The target is an anti-sigma factor antagonist from Cyanobacteriota.

Target sequence: MNQNIKIIQLTGILDGTQADQLRNEVSQCLTTGARCVLIDFQDVTFMDSSGLAALITAVRLIHDQGKKLYLCSVNQQVKMLLELTSMDRIFRIFADQEEFLTQAKDEPSS

Starting minibinder: DDEDETEELEAIIRDARERLRRIIRAFKRKIIRLMEGNEDSSGDEARELLRMLEFLKQVLRVLDELLEDD

The two are predicted to dock like this:
Amino acid sequence: MNQNIKIIQLTGILDGTQADQLRNEVSQCLTTGARCVLIDFQDVTFMDSSGLAALITAVRLIHDQGKKLYLCSVNQQVKMLLELTSMDRIFRIFADQEEFLTQAKDEPSS
Amino acid sequence: DDEDETEELEAIIRDARERLRRIIRAFKRKIIRLMEGNEDSSGDEARELLRMLEFLKQVLRVLDELLEDD
Repeated sequence: MNQNIKIIQLTGILDGTQADQLRNEVSQCLTTGARCVLIDFQDVTFMDSSGLAALITAVRLIHDQGKKLYLCSVNQQVKMLLELTSMDRIFRIFADQEEFLTQAKDEPSS
Repeated sequence: DDEDETEELEAIIRDARERLRRIIRAFKRKIIRLMEGNEDSSGDEARELLRMLEFLKQVLRVLDELLEDD
């Protein structure tokens, strides 16, 4: 298990309730020493504005600590929302966890 | 390890906010034209556009709050 990576699995609708869960898990990352956070959207079907707010807040908090935030497995609705708001320029998005882990191997960063 | 990442994030958010304001303005004009020109055929369409406008306004508020930093 790579202790430098925190993986957050979201499900269903990323709304106000899951937005709170996401914030709590990110805050734990900031206190526990993980260097990267990966948010897995594989089971997320929809994201509303509260979810988007939490995502932007999370990336800001993580970057303030010199850490990195990544997304994977976003569906079309989530991708369109990110693109509509230009937030796709803020988030690095991988197809799935496997691609992330392959490209984010901790030793070589290129 | 880029110490300026926080400032770059803020710049990206500021640019997105400005762009979103333009998009919101364009949506408002489109809704007004639908309501002035042809109200009979536009009930469901206008309602969908109003929901999108409301959503865009909520996103704009999120960006504003992120930049106020309180």

The structures here are computed, so read every effect on binding as a prediction rather than a measurement.

How does the binder fare with lysine in place of Ile23, glutamine in place of Met52, phenylalanine in place of Val59 and isoleucine in place of Leu66? It is predicted to far outperform the start, and it becomes the template, the design that later steps build on until something beats it.

The starting binder has no reliable placement on the target, but this one does. From helix 1, Lys23 hydrogen-bonds to the target's Ser86 and the backbone of Glu83 and Leu84. From helix 2, Phe59 settles among the target's Leu52, Ala53, Thr85 and Met87, Ile66 meets its Ala53 and Arg60, and Gln52 grazes its Leu84. A large ring plausibly suits that mostly nonpolar patch, though no mutation can take the credit alone.

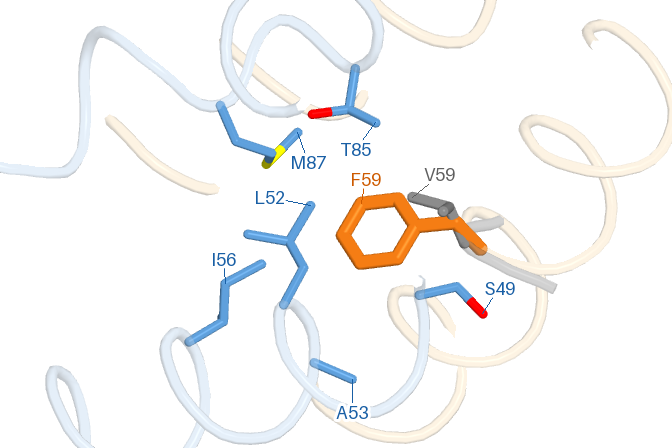
Phenylalanine (orange) in place of Val59 (gray), with target residues in blue, including Leu52, Thr85 and Met87. Here and below, any dashes link polar atoms that lie close in one sampled model; the description keeps to bonds found in a majority of the models.

Does binding change with serine in place of Ala16, glutamine in place of Leu20, lysine in place of Leu56 and glutamate in place of Ile66? It seems to: predicted binding weakens sharply. The old side chains lie against the target's Met87, Thr85, Leu84, Ala53 and Arg60. Polar replacements are costly to bury, which may be why the binder no longer finds a convincing position.

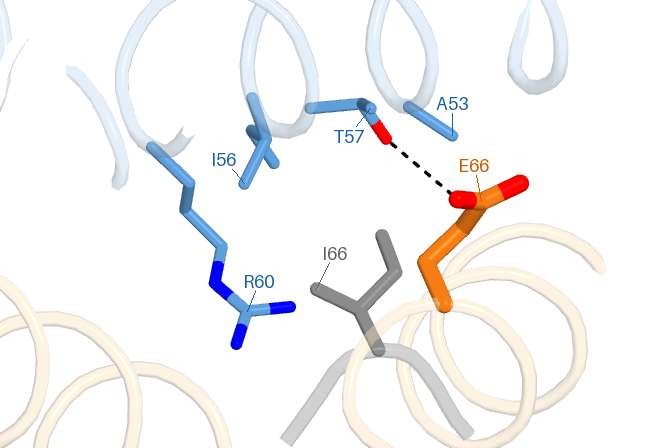
Glutamate in place of Ile66, near the target's Ala53, Ile56 and Arg60.

Would valine in place of Phe27 and tyrosine in place of Phe59 give the target a stronger partner? No, a much weaker one is predicted, with no dependable binding arrangement. Valine removes the ring that rests on the target's Leu84, while tyrosine brings a hydroxyl to the greasy patch around its Leu52. Either could be responsible.

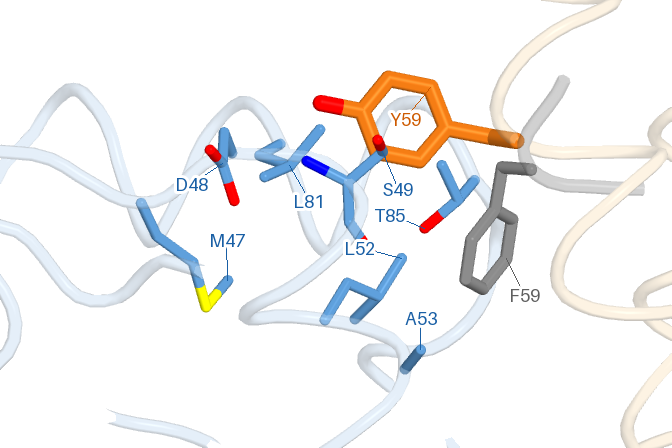
Tyrosine in place of Phe59, near the target's Leu52, Leu81 and Thr85.

What would you expect from serine in place of Asp1, histidine in place of Leu9, glutamine in place of Leu56 and histidine in place of Phe59? Expect far weaker binding. The binder's placement becomes uncertain. Its Asp1 has no lasting contact to lose, but Leu9, which leans on the target's Val59 and His63, turns polar along with Leu56 and Phe59, probably eroding the hydrophobic face.

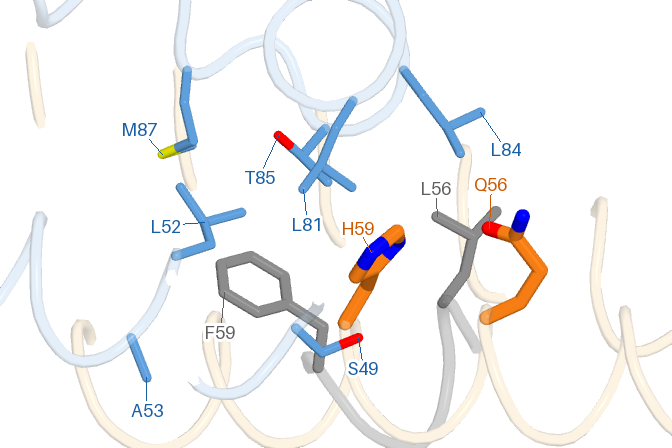
Histidine in place of Phe59 and glutamine in place of Leu56, near the target's Leu52, Leu84 and Thr85.

What do tyrosine in place of Leu9 and methionine in place of Phe59 do to binding? They greatly weaken it in the prediction, leaving no well-defined complex. Tyrosine may be too bulky beside the target's Val59 and His63, and flexible methionine may be a poor substitute for a flat ring against its Leu52.

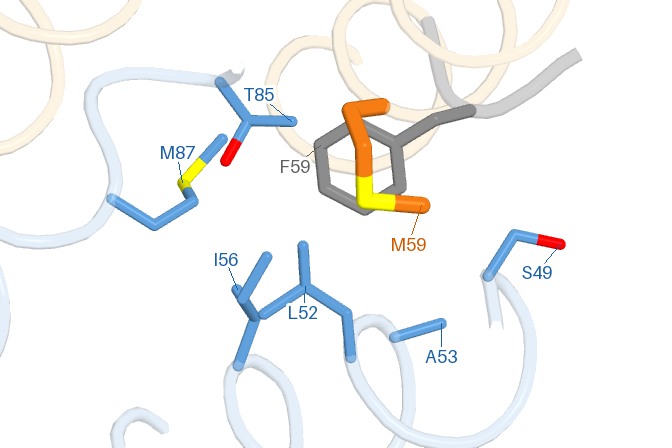
Methionine in place of Phe59, near the target's Leu52, Ile56 and Met87.

What happens to affinity with leucine in place of Asp1 and asparagine in place of Leu63? Predicted affinity falls steeply, and the binder has no clear placement. Leu63 only brushes the target's Ile56 and Met87, so the contacts hardly explain the size of the loss. A polar amide may be unwelcome beside those nonpolar residues.

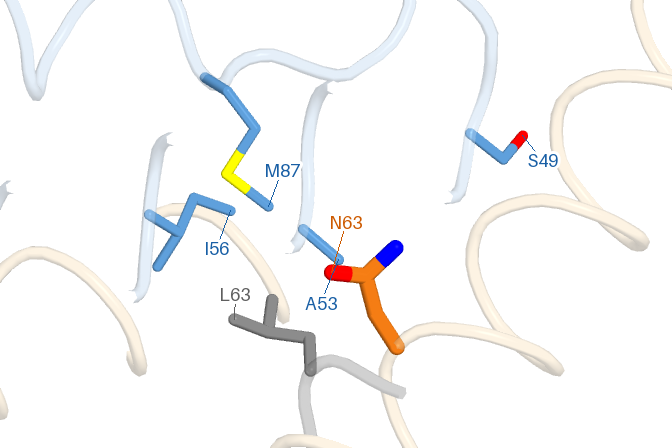
Asparagine in place of Leu63, near the target's Ile56 and Met87.

How does a design with tyrosine in place of Arg19, tryptophan in place of Phe59, methionine in place of Ile66 and valine in place of Leu67 compare with the template? It is predicted to do far worse. Locally there are gains: tryptophan reaches the target's Ile56 and hydrogen-bonds to its Thr85 backbone, and tyrosine removes a positive charge near its Arg89. But on helix 1, Ile13 loses the target's Arg60 and Ile90, and Ala16 loses its Met87. The bigger ring may be nudging that helix away.

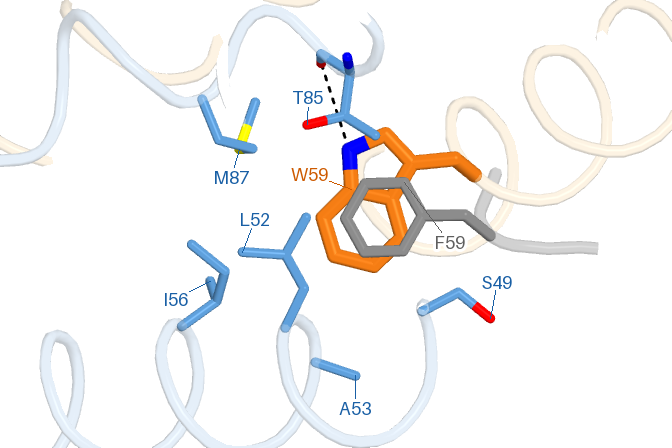
Tryptophan in place of Phe59, near the target's Ile56, Thr85 and Met87.

Does aspartate in place of Leu20 affect binding? It seems to: predicted binding improves greatly, and this becomes the template. Both side chains sit against the target's Thr85. Elsewhere, the binder's Leu9 gains the target's Ile90 and Gln52 closes in on its Leu84, while contacts with its Glu83 and Ala53 are lost. These shifts don't clearly explain the gain. One possibility is that a short acidic side chain balances the binder's nearby Arg19 and Lys23.

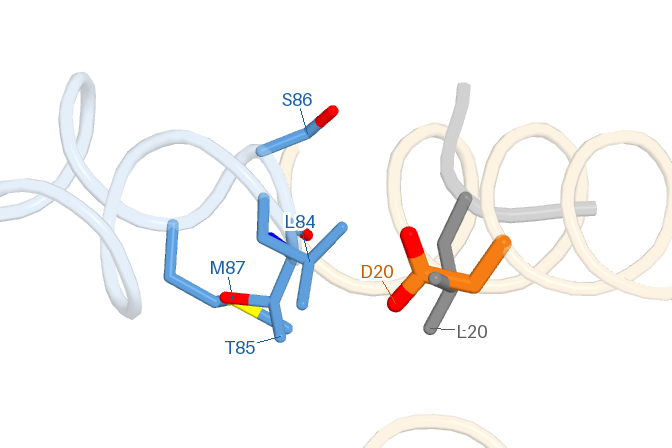
Aspartate in place of Leu20, near the target's Thr85 and Ser86.

Does histidine in place of Asp20 make a stronger partner? No, a far weaker one in the prediction, with no trustworthy placement. Like leucine, histidine is bigger than aspartate and lacks its negative charge, so size or charge may matter beside the target's Thr85.

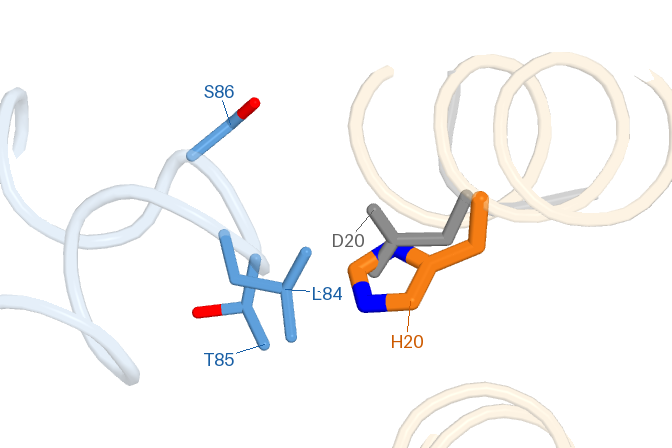
Histidine in place of Asp20, near the target's Leu84, Thr85 and Ser86.

What should we expect from tyrosine in place of Ile13 together with histidine in place of Asp20? Expect much weaker binding. Histidine stays against the target's Thr85, while tyrosine trades the target's Ile90 for Ile56 and Met87. The salt bridge from the binder's Glu10 to the target's Arg60 disappears. Given the previous step, histidine could account for the loss by itself.

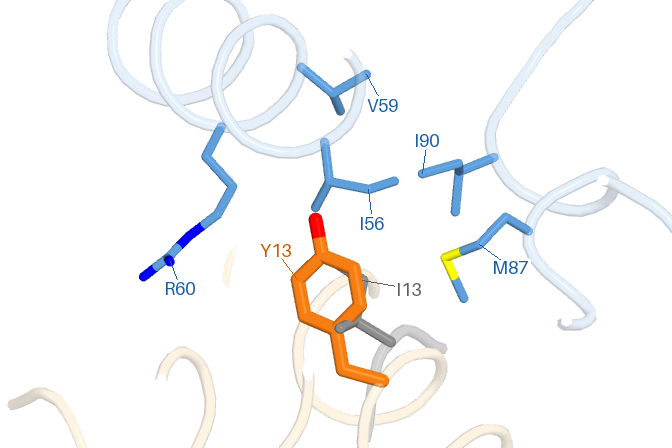
Tyrosine in place of Ile13, near the target's Ile56, Arg60 and Ile90.

What is the effect of tyrosine in place of Phe27, glutamate in place of Gln52, aspartate in place of Gln58 and isoleucine in place of Phe59? Modeled binding weakens. Asp58 adds a hydrogen bond to the target's Ser49, and Glu52 stays on its Leu84. However, Tyr27 eases off that leucine, and Ile59 misses the target's Ile56 and Met87. New hydrogen bonds apparently don't repay the lost packing.

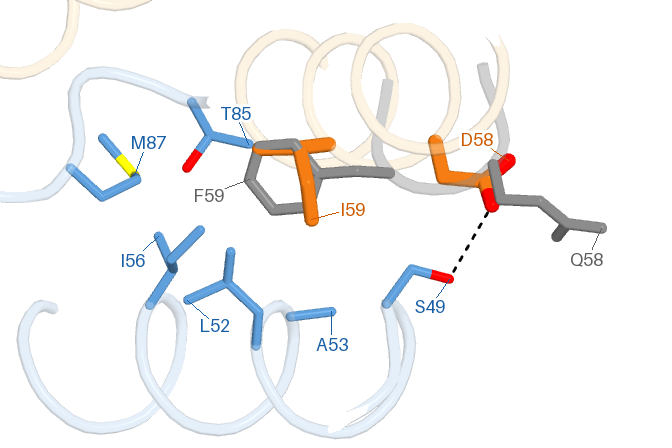
Isoleucine in place of Phe59 and aspartate in place of Gln58, near the target's Ser49, Leu52 and Ile56.

Where does affinity go with serine in place of Asp1 and methionine in place of Leu63? Up, by prediction, and both mutations join the template. Met63 keeps leucine's contact with the target's Ile56 and extends to its Ala53, which the binder's Phe59 also regains. Position 1 still makes no stable contact, so the longer nonpolar side chain is the likelier cause, though this step doesn't isolate it.

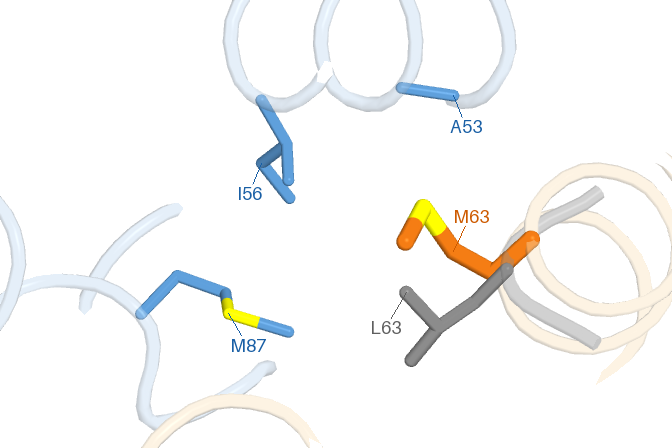
Methionine in place of Leu63, near the target's Ala53, Ile56 and Met87.

How does isoleucine in place of Phe59, on its own, measure up to the template? It is predicted to fall far short. Isoleucine keeps the target's Leu52 and Thr85 but gives up Ala53, Ile56 and Met87. The binder's Ile13, Ala16 and Phe55 lose contacts too, suggesting that the ring helps seat both helices.

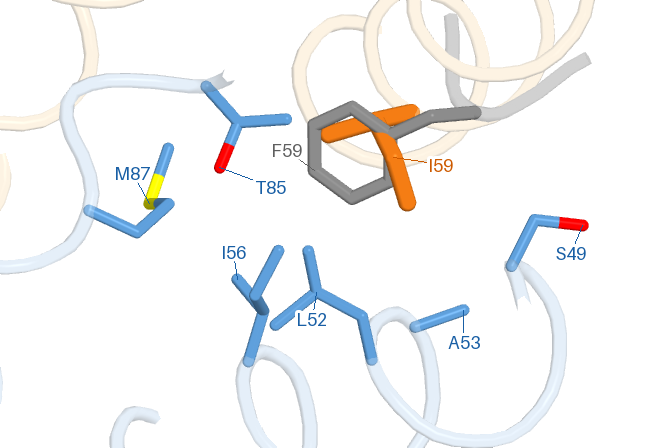
Isoleucine in place of Phe59, near the target's Leu52, Ile56 and Met87.

Do leucine in place of Ile13 and asparagine in place of Asp70 make a difference? They seem to: computed binding weakens. Leu13 picks up the target's Ile56 and Met87, but the binder's neighboring Ala16 comes away from the target's Ser86 and Met87. At the binder's tail, neutral asparagine cannot keep the salt bridge to the target's Arg60. Either loss could matter.

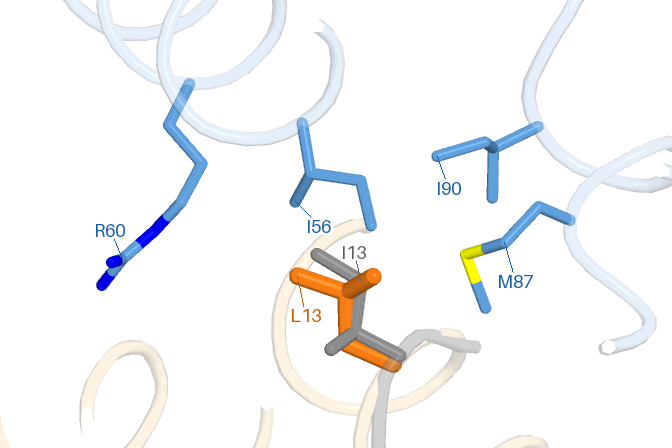
Leucine in place of Ile13, near the target's Ile56, Arg60 and Met87.

Is the binder a stronger partner with tyrosine in place of Glu10, methionine in place of Gln52, serine in place of Phe55 and glutamate in place of Leu67? No, it is predicted to be much weaker. Phe55, on helix 2, spreads across the target's Asp48, Ser49, Leu52, Leu81, Leu84 and Thr85, whereas serine offers only a backbone hydrogen bond to Ser49. That looks like the main cost, since Met52 still meets the target's Leu84 and Glu67 replaces Glu10's salt bridge to its Arg60.

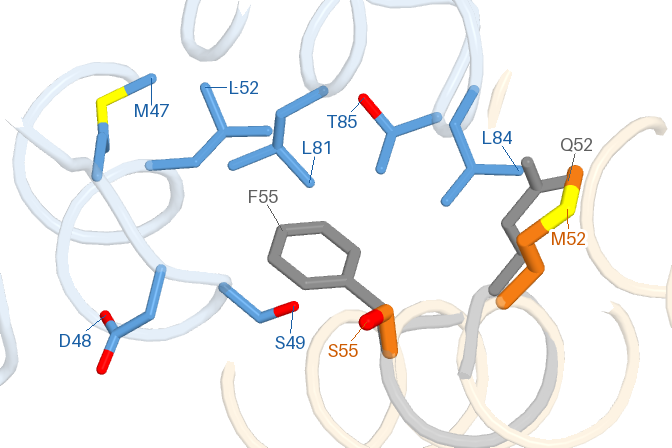
Serine in place of Phe55 and methionine in place of Gln52, near the target's Ser49, Leu81 and Leu84.

What would you expect with aspartate in place of Gln58 and isoleucine in place of Phe59? Expect far weaker binding. Asp58 again hydrogen-bonds to the target's Ser49, but that doesn't appear to make up for isoleucine's failure to cover its Ala53, Ile56 and Met87.

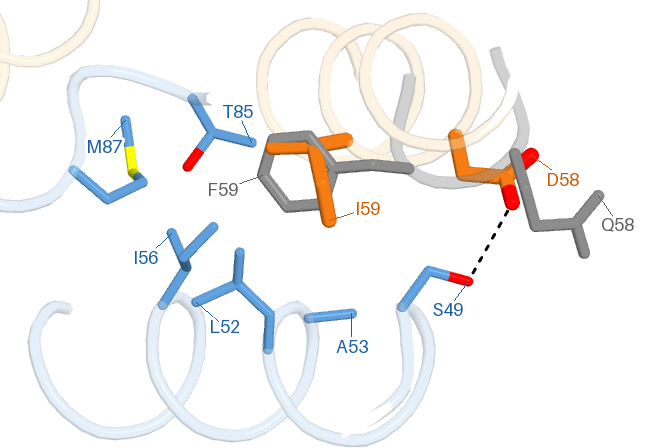
Isoleucine in place of Phe59 and aspartate in place of Gln58, near the target's Ser49, Ala53 and Met87.

What does serine in place of Glu5 do to binding? Nothing notable: predicted binding holds about steady, and the template keeps Glu5. A salt bridge to the target's Lys68 gives way to a glancing contact with its His63. That bridge, near the start of helix 1, is probably worth little because water competes for exposed charges.

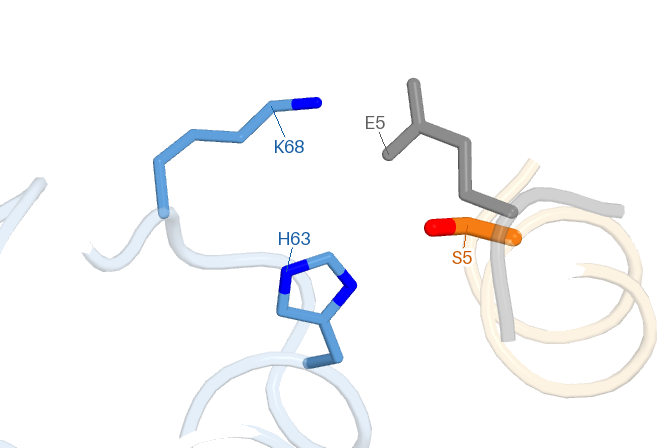
Serine in place of Glu5, near the target's His63 and Lys68.

How does affinity respond to aspartate in place of Glu10, glutamine in place of Phe55, isoleucine in place of Phe59 and aspartate in place of Leu67? Computed affinity drops a long way. Both aspartates form salt bridges with the target's Arg60, but Gln55 retains only its Ser49 and Leu81, and Ile59 misses its Ile56 and Met87. Extra charge pairing seems unable to replace the aromatic rings.

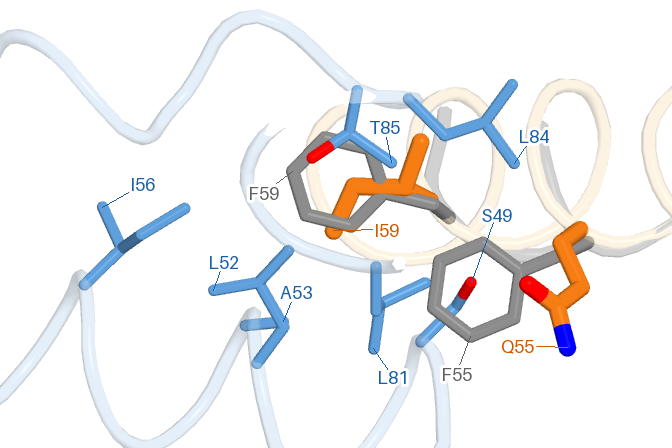
Isoleucine in place of Phe59 and glutamine in place of Phe55, near the target's Leu52, Leu81 and Leu84.

How does the binder do with arginine in place of Thr6 and isoleucine in place of Phe59? It is predicted to underperform the template by a wide margin. Thr6 lightly touches the target's His63 and Asp64, whereas arginine puts a positive charge near its Arg60. Repulsion may contribute, but isoleucine again covers less of the nonpolar patch and is already very costly alone.

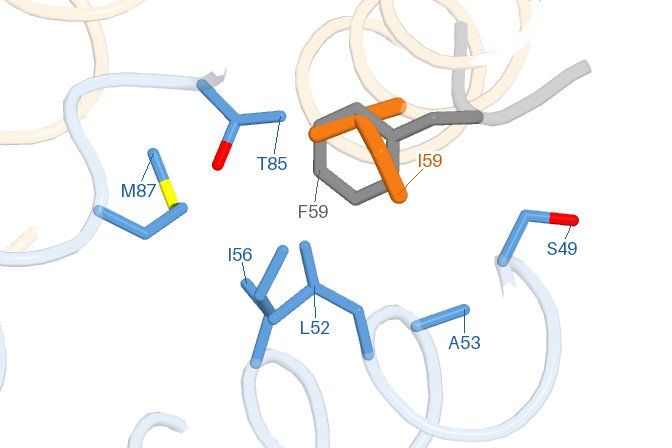
Isoleucine in place of Phe59, near the target's Ser49, Leu52 and Thr85.

The best design overall carries Ser1, Asp20, Lys23, Gln52, Phe59, Met63 and Ile66. It has a confidently modeled interface and is predicted to bind far better than the start.

Final sequence: SDEDETEELEAIIRDARERDRRKIRAFKRKIIRLMEGNEDSSGDEARELLRQLEFLKQFLRVMDEILEDD

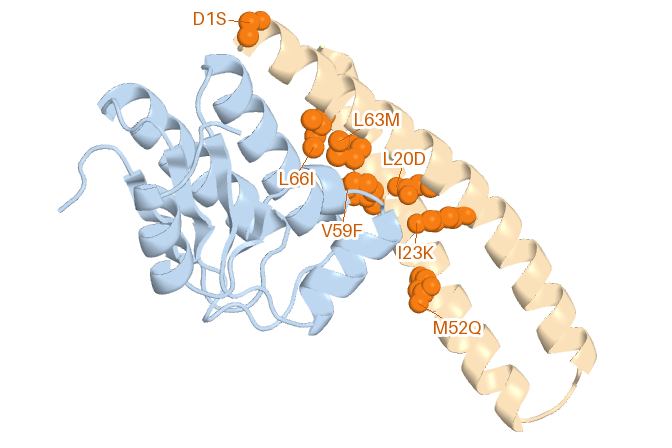
The whole final complex, with the target pale blue, the binder pale orange and side chains that differ from the start as orange spheres.

For this target, the predictions favor an aromatic center on the binder's helix 2, with Phe55 and Phe59 covering the target's surface around Leu52, Ile56, Leu84, Thr85 and Met87. The evidence is firmest at position 59, where isoleucine alone is a large setback. Tyrosine, histidine, methionine and tryptophan there also appear only in losing designs, though always alongside other mutations. Around this center, the favored binder keeps nonpolar side chains at Leu9, Ile13, Ala16, Phe27, Leu56, Met63 and Ile66.

Toward the edges, the predictions favor aspartate over leucine or histidine at binder position 20. The best design also has Lys23 hydrogen-bonding to the target's Ser86 and Leu84 backbone, and acidic residues at 10 and 70 pairing with its Arg60, while the bridge to its Lys68 looks dispensable. The predictions argue against making the hydrophobic face polar, adding bulk that may displace helix 1, and trading either central phenylalanine for extra hydrogen bonds or salt bridges.